Designing a minibinder against a DapH/DapD/GlmU-related protein

The target is a bacterial DapH/DapD/GlmU-related protein, possibly just one domain of it. The site lies mainly near its C-terminal end, on a short strand and the surrounding loops.

The target sequence is: MIFKIFWFLRGILYMPFFGKYKFPSYIGKPVYIGNFHRIFISKRVRIFPGSRIEVVDDESSILFEENISIGQNFHITSGGQLIIGKDTTIAENVMITNIDHEYKEIGVHILKQPLIVKETKIGENCFIGFGAVIQAGTILGNHCIVGF

The starting binder, 86 residues long, is: MARPRRGRFIVIQQLDPNEEPEDIKVGPGGPVVESAPLPPDDVIKALENSGAPPEVVRALVSEIRKRAKAVPDKKRYFSVVIVPLQ

The predicted pose of the binder on its target:
């Protein structure tokens, strides 16, 4: 209730730029949001300040299903189709990605190497604990509780 | 010396007695072996004996107990996976 009114208003201001943004959702001040139109936010998605949310190209996406709570300093990067299942709670300082940066070509600068995308899945009604790092290739089903 | 990638990744999955749990994969790591279905008290004991930091254990136990209260006794089973990170 305290400063969440500003987070709600920010969501309204961002709404035309997201691929989807449904009320009542809110978003605290982010560090960075890349490729807004590939980010899909269902109703009752609550994001605390400090987020970095990135979709690396126009063929990739992030879908936040309904009723998701996300703590401070969240970091998520997608180079494919990344879905966070409904009713999932994500604590503070969590990082999630489906991108694995493996070096494969000799003679090419490391920053120019191709990205490797591995299927990464978080199902419904999960709890992702403080500081967890969900590396590319992680597959969790429904009703999972993660500690790190 | 700190261990930057050598922590633990603990996954606890709530089970329906009539359904097989989905296979769990944790990043690029090695094989993941889930425990047999356990009642909440046995999972909690395993976590308390795991060597994980007390604050991690406390948070996991709190969530396990919350979920166990929300379902009938016949559906209060969990599997546990503890994956050492490379």

Every structure and outcome here is a prediction, and none comes from a binding experiment. Each variant is made from the running best and compared with it, and its replacements carry forward only if it does better.

What happens when the starting binder receives F9Y + I12T? It becomes a far poorer predicted binder. Both positions lie in its first strand, where F9 rests against target I134, V146 and F148, and I12 pairs its backbone with target I145. Y9 and T12 only graze the target, suggesting that this greasy surface disfavors one or both hydroxyls.

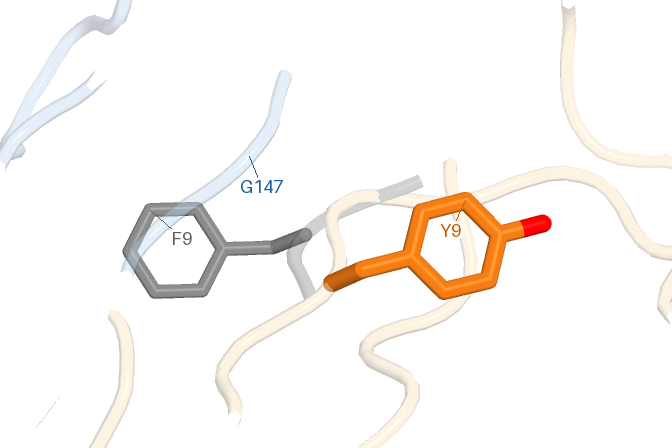
F9Y beside target G147, with the old binder laid onto the new pose, the old side chain gray, the new one orange and the target blue. Only one of the repeated predictions is pictured each time, with dashes for its possible hydrogen bonds; some don't hold up in repeat predictions, and the text doesn't count them.

How does V11S + G27L fare? Far poorer predicted binding results, with no reliable placement on the target. Serine shrinks the strand side chain that meets target L140 and C144, while leucine enlarges a loop glycine whose backbone hydrogen-bonds to target T138. Either could be responsible.

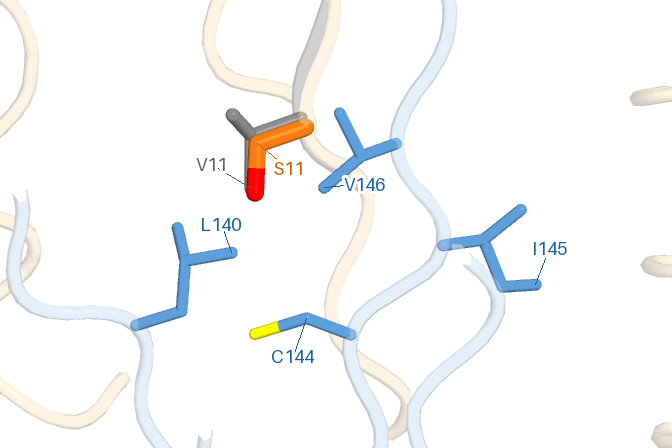
V11S with target L140, C144, I145 and V146.

What about K25R + A59E? This is a better predicted binder and becomes the running best. In the loop, R25 keeps lysine's backbone bond and packing with target I139. In the second helix, where alanine has no steady contact, E59 reaches target F127 and G129 and hydrogen-bonds to the F130 backbone. That reach plausibly helps, though neither replacement is tested alone.

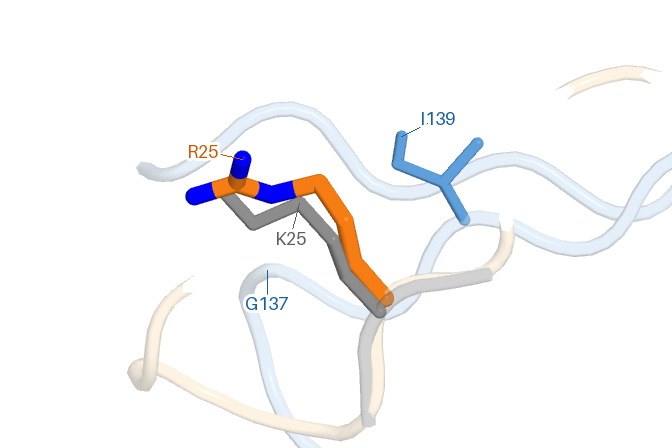
K25R beside target G137 and I139.

Where does R8W + I10L + P28F lead? To a much poorer predicted binder. W8 gives up a glancing contact, L10 keeps the backbone bond to target G147, and loop position 28 shifts from target K118 to Q135. Binder I12 loses its packing and E22 its salt bridge to target K121, so the new shapes may disturb the wider fit.

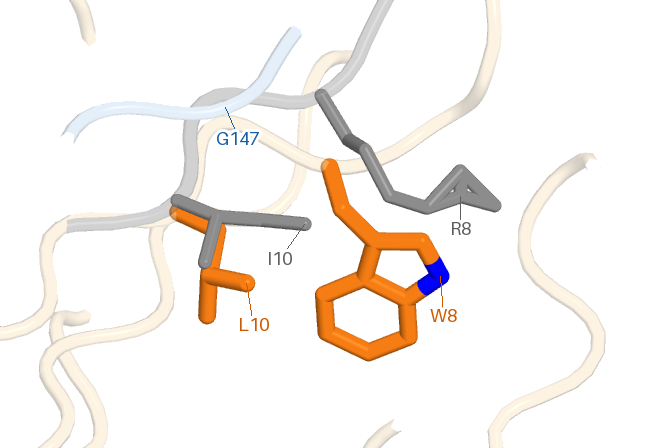
I10L and R8W with target G147.

What does R5K + G27I do? It makes a poorer predicted binder. Position 5 has no steady contact either way. I27 leans on target G137 in place of glycine's hydrogen bond to T138, perhaps because a branched residue restricts the loop's shape.

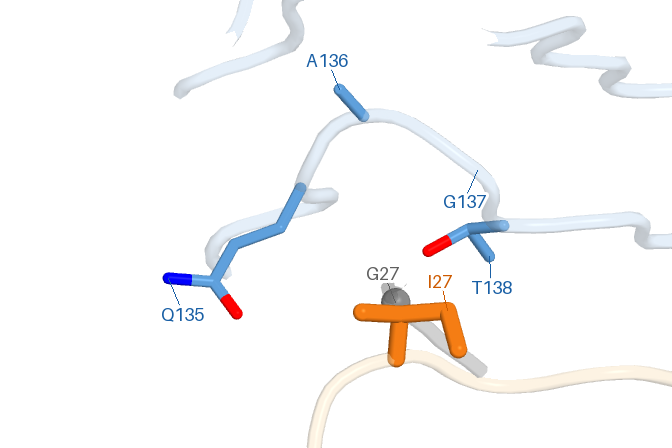
G27I with target Q135, A136, G137 and T138.

And V26Y + L60Q? The variant is a poorer predicted binder. Loop residue Y26 goes beyond valine's faint contact, meeting target Q135 and hydrogen-bonding to the V133 backbone, while helix position 60 moves from target G147 to I145. Putting an amide in leucine's place may cost more than the new contacts return.

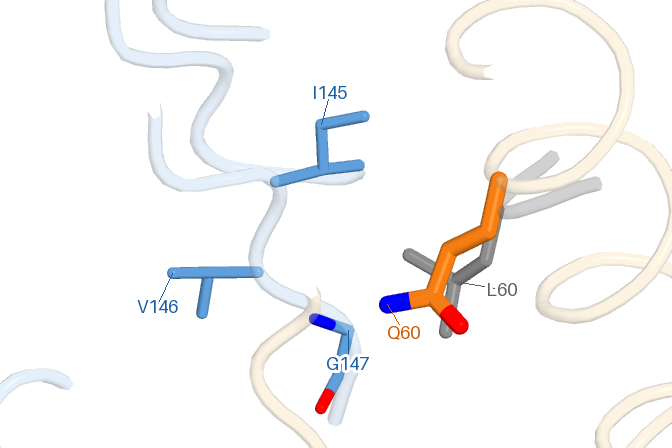
L60Q beside target I145, V146 and G147.

How about E22D + R67Y? Predicted binding is far poorer. The shorter D22 lacks the loop's salt bridge to target K121. Helix residue Y67 still bonds to the target N125 backbone, but its packing shifts from N125 toward H143. Binder I12 and Q13 also lose contacts, suggesting that the disturbance spreads to the strand.

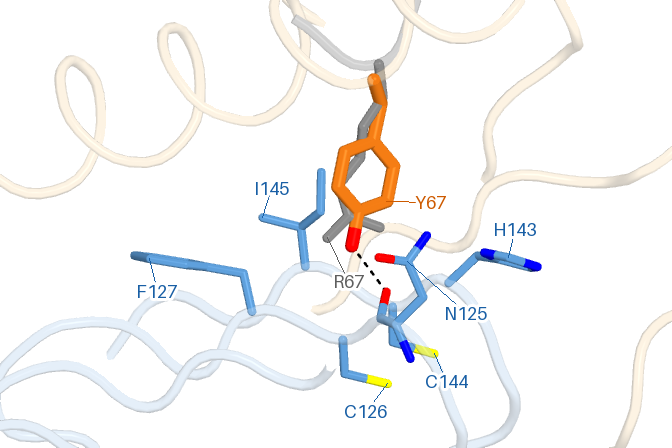
R67Y among target N125, F127, H143 and I145.

What follows from V11A + E63D? A far poorer predicted binder, whose position on the target is uncertain. Both side chains shorten, so V11's contact with target L140 and C144 and helix residue E63's contact with target F127 and I145 may fall out of reach.

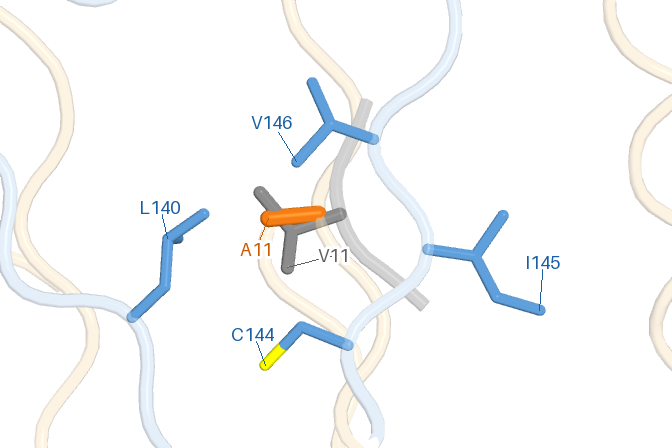
V11A with target L140, C144, I145 and V146.

What should we expect of R8A + E19N + L60E? It is a much poorer predicted binder and finds no dependable docking. R8 and E19 only skim the target, whereas L60 lies against target G147. Burying a charge there is a plausible cause.

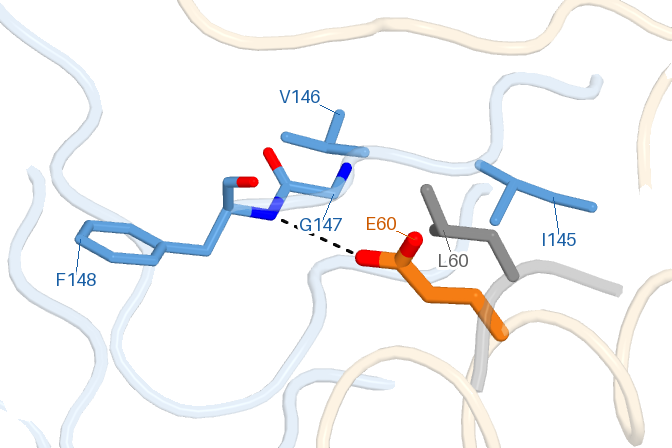
L60E beside target I145, V146, G147 and F148.

How does I10L + R25Q compare? It comes out a poorer predicted binder. Both positions keep their backbone bonds, to target G147 and I139 respectively, so local contacts explain little. Farther off, binder Q13 loses a hydrogen bond to target N142, and E22 its salt bridge.

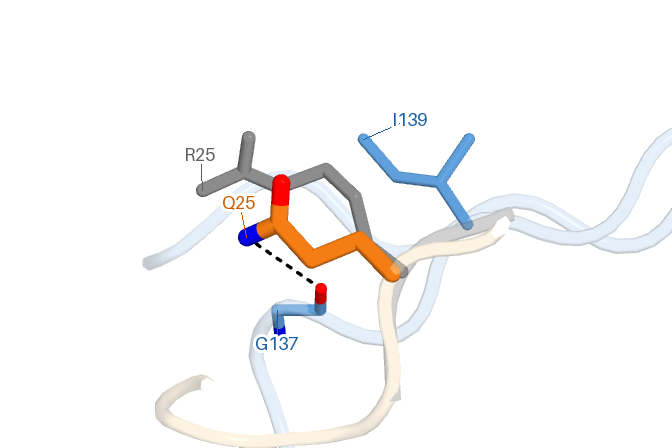
R25Q beside target G137 and I139.

What comes of F9R + E22K + R25Q? The predicted binder is far poorer. R9 bonds to the target V133 backbone but lacks the ring's packing against I134 and F148. K22 reverses the charge that pairs with target K121, while Q25 retains its contacts with target I139. Lost hydrophobic cover and charge repulsion could both contribute.

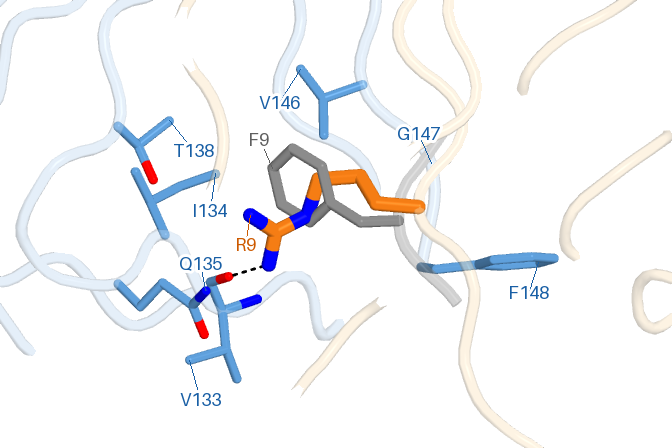
F9R among target V133, I134, V146 and F148.

And R8L + A46R? We get a better predicted binder, and a new running best. L8 brushes target G147 and F148 as arginine does, and position 46, in the first helix, has no steady target contact before or after. The contacts leave this gain unexplained.

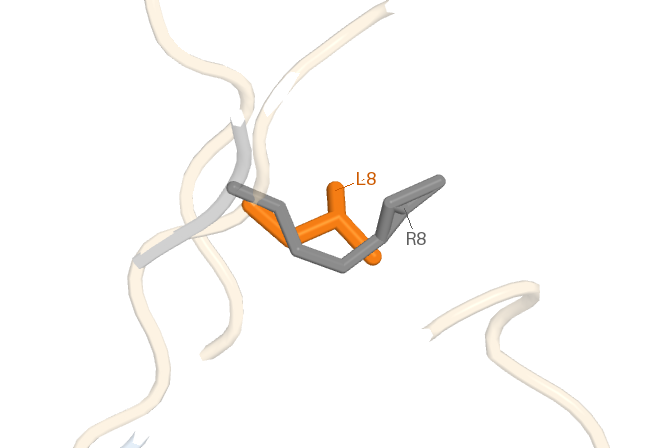
R8L, with no target residue close enough to draw.

What happens with L8I + L60K + R67F? This far poorer predicted binder cannot be placed with confidence. Lysine brings charge to where L60 meets target G147, and phenylalanine cannot supply R67's hydrogen bond to the target N125 backbone. Both are plausible costs, though the peripheral I8 may contribute.

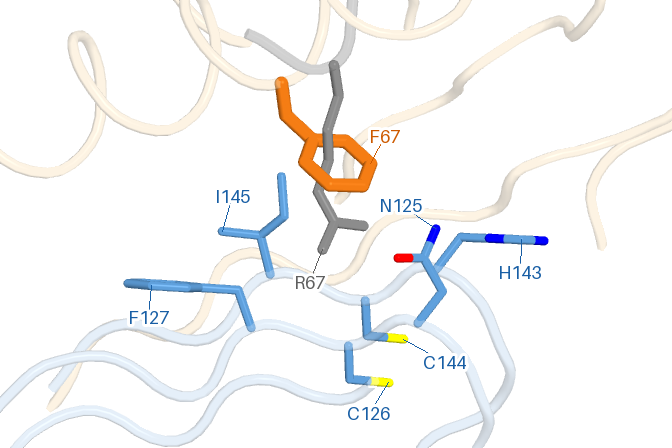
R67F near target N125, F127, H143 and I145, with the variant laid onto the earlier design's pose.

How does V56L + E63Q turn out? Predicted binding is about unchanged, so the running best stays. In the second helix, L56 adds target F148 to valine's contact with G147, and Q63 lies against target F127 and I145 just as glutamate does. Position 63 apparently does not need its charge.

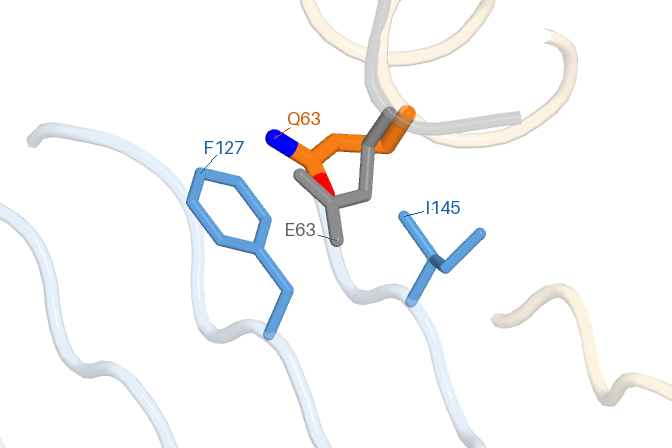
E63Q beside target F127 and I145.

What of I10S + P28Y? A much poorer predicted binder emerges. S10 keeps the backbone bond to target G147 without isoleucine's packing, and Y28 trades proline's contact with target K118 for a brush with Q135. Binder F9 also comes away from target I134 and V146, so a larger side chain at 10 may help seat its neighbor.

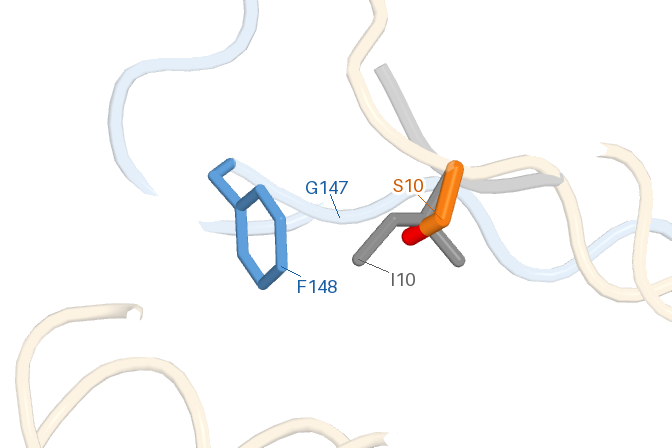
I10S beside target G147 and F148.

Where does N18G + D23P + E34L take us? To a better predicted binder, which becomes the running best. D23 only grazes target I139, and none of the three new loop residues holds a steady target contact. Binder I24, however, now rests on target L140. Proline might steady the loop beside it, but its share is not isolated.

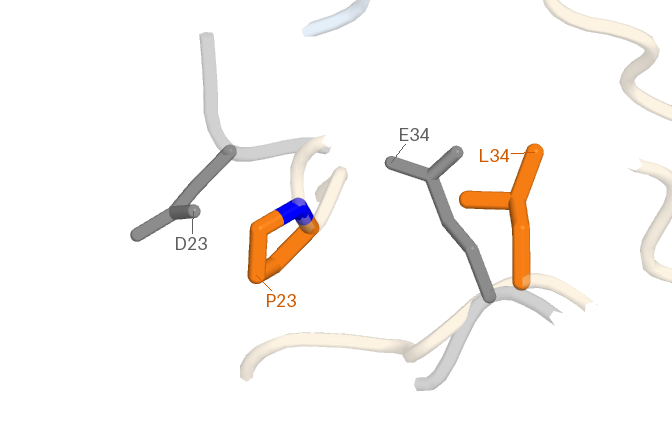
D23P and E34L, with no target residue near enough to draw.

What does Q14R + R67T bring? Far poorer predicted binding. In the strand, R14 keeps glutamine's contacts with target H143 and also reaches N125 and I145, the partners that position 67 loses as threonine. Binder I10 loses its packing as well. An arginine on the strand seems unable to stand in for one on the helix.

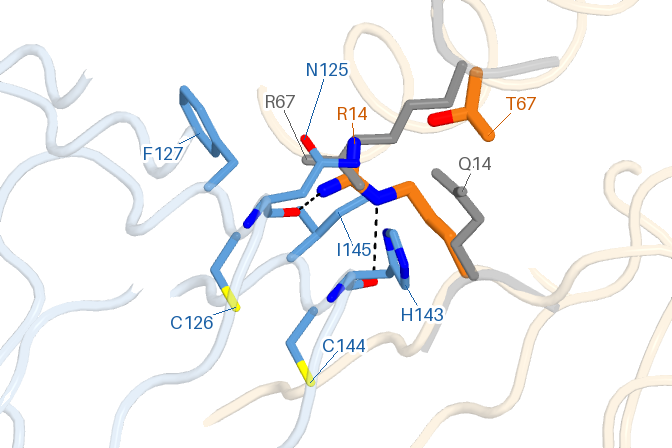
Q14R and R67T near target N125, H143 and I145.

How about V56Q + E63L? It is a poorer predicted binder. Q56 loses valine's contact with target G147. L63 still meets target F127 and I145, but binder E59 and I12 lose packing, hinting that the helix and strand sit less snugly.

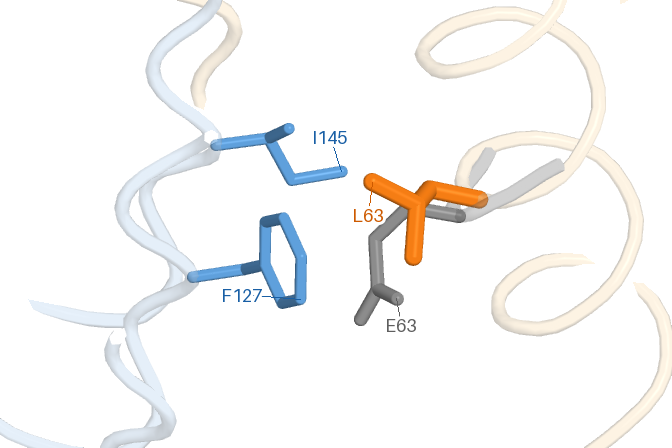
E63L beside target F127 and I145.

What happens with I24V + P28G? It is a comparable predicted binder and is not carried forward. V24 preserves the contact with target L140. G28 replaces proline's faint contacts with backbone hydrogen bonds to target A136 and G137, yet these bring no clear net gain.

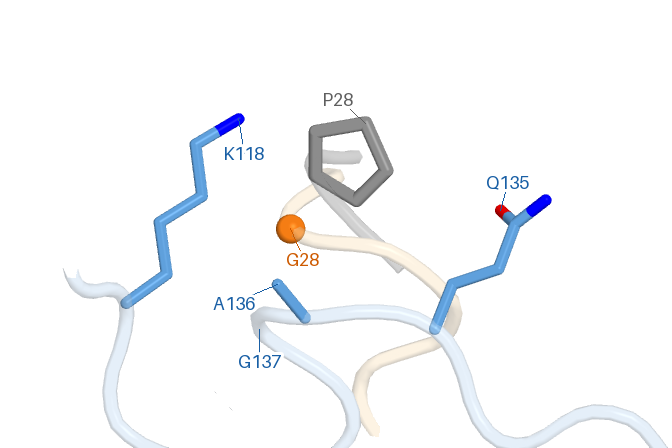
P28G with target K118, Q135, A136 and G137.

The overall best carries R8L + N18G + D23P + K25R + E34L + A46R + A59E. It is a far better predicted binder than the start, with a confidently modelled interface.

Its sequence is: MARPRRGLFIVIQQLDPGEEPEPIRVGPGGPVVLSAPLPPDDVIKRLENSGAPPEVVRELVSEIRKRAKAVPDKKRYFSVVIVPLQ

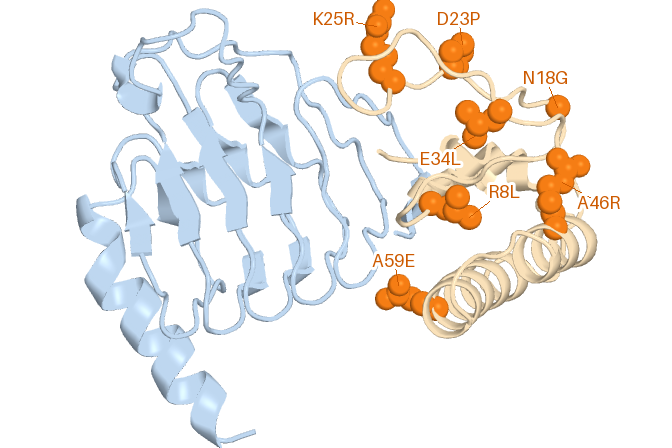
The whole final complex, with the target pale blue, the binder pale orange and side chains that differ from the start as orange spheres.

So what does this target want? The predictions favor a binder strand whose positions 10, 12 and 14 pair their backbones with target G147, I145 and H143. They favor hydrophobic side chains along it: F9 against target I134, V146 and F148, V11 against L140 and C144, and isoleucine at 10 and 12. In the binder's loop, they favor isoleucine or valine at 24, arginine at 25 beside target I139, and glycine at 27.

On the second helix, the favored pattern is aliphatic residues at 56 and 60 over target G147, glutamate at 59 reaching the target F130 backbone, glutamate or glutamine at 63, and arginine at 67 for the target N125 backbone. The predictions disfavor polar or smaller residues at 9 through 12, polar residues at 56 and 60, bulk at 27, aromatic rings at 28, and replacing E22 or R67. Because every variant combines replacements, each of these single-position preferences remains an inference.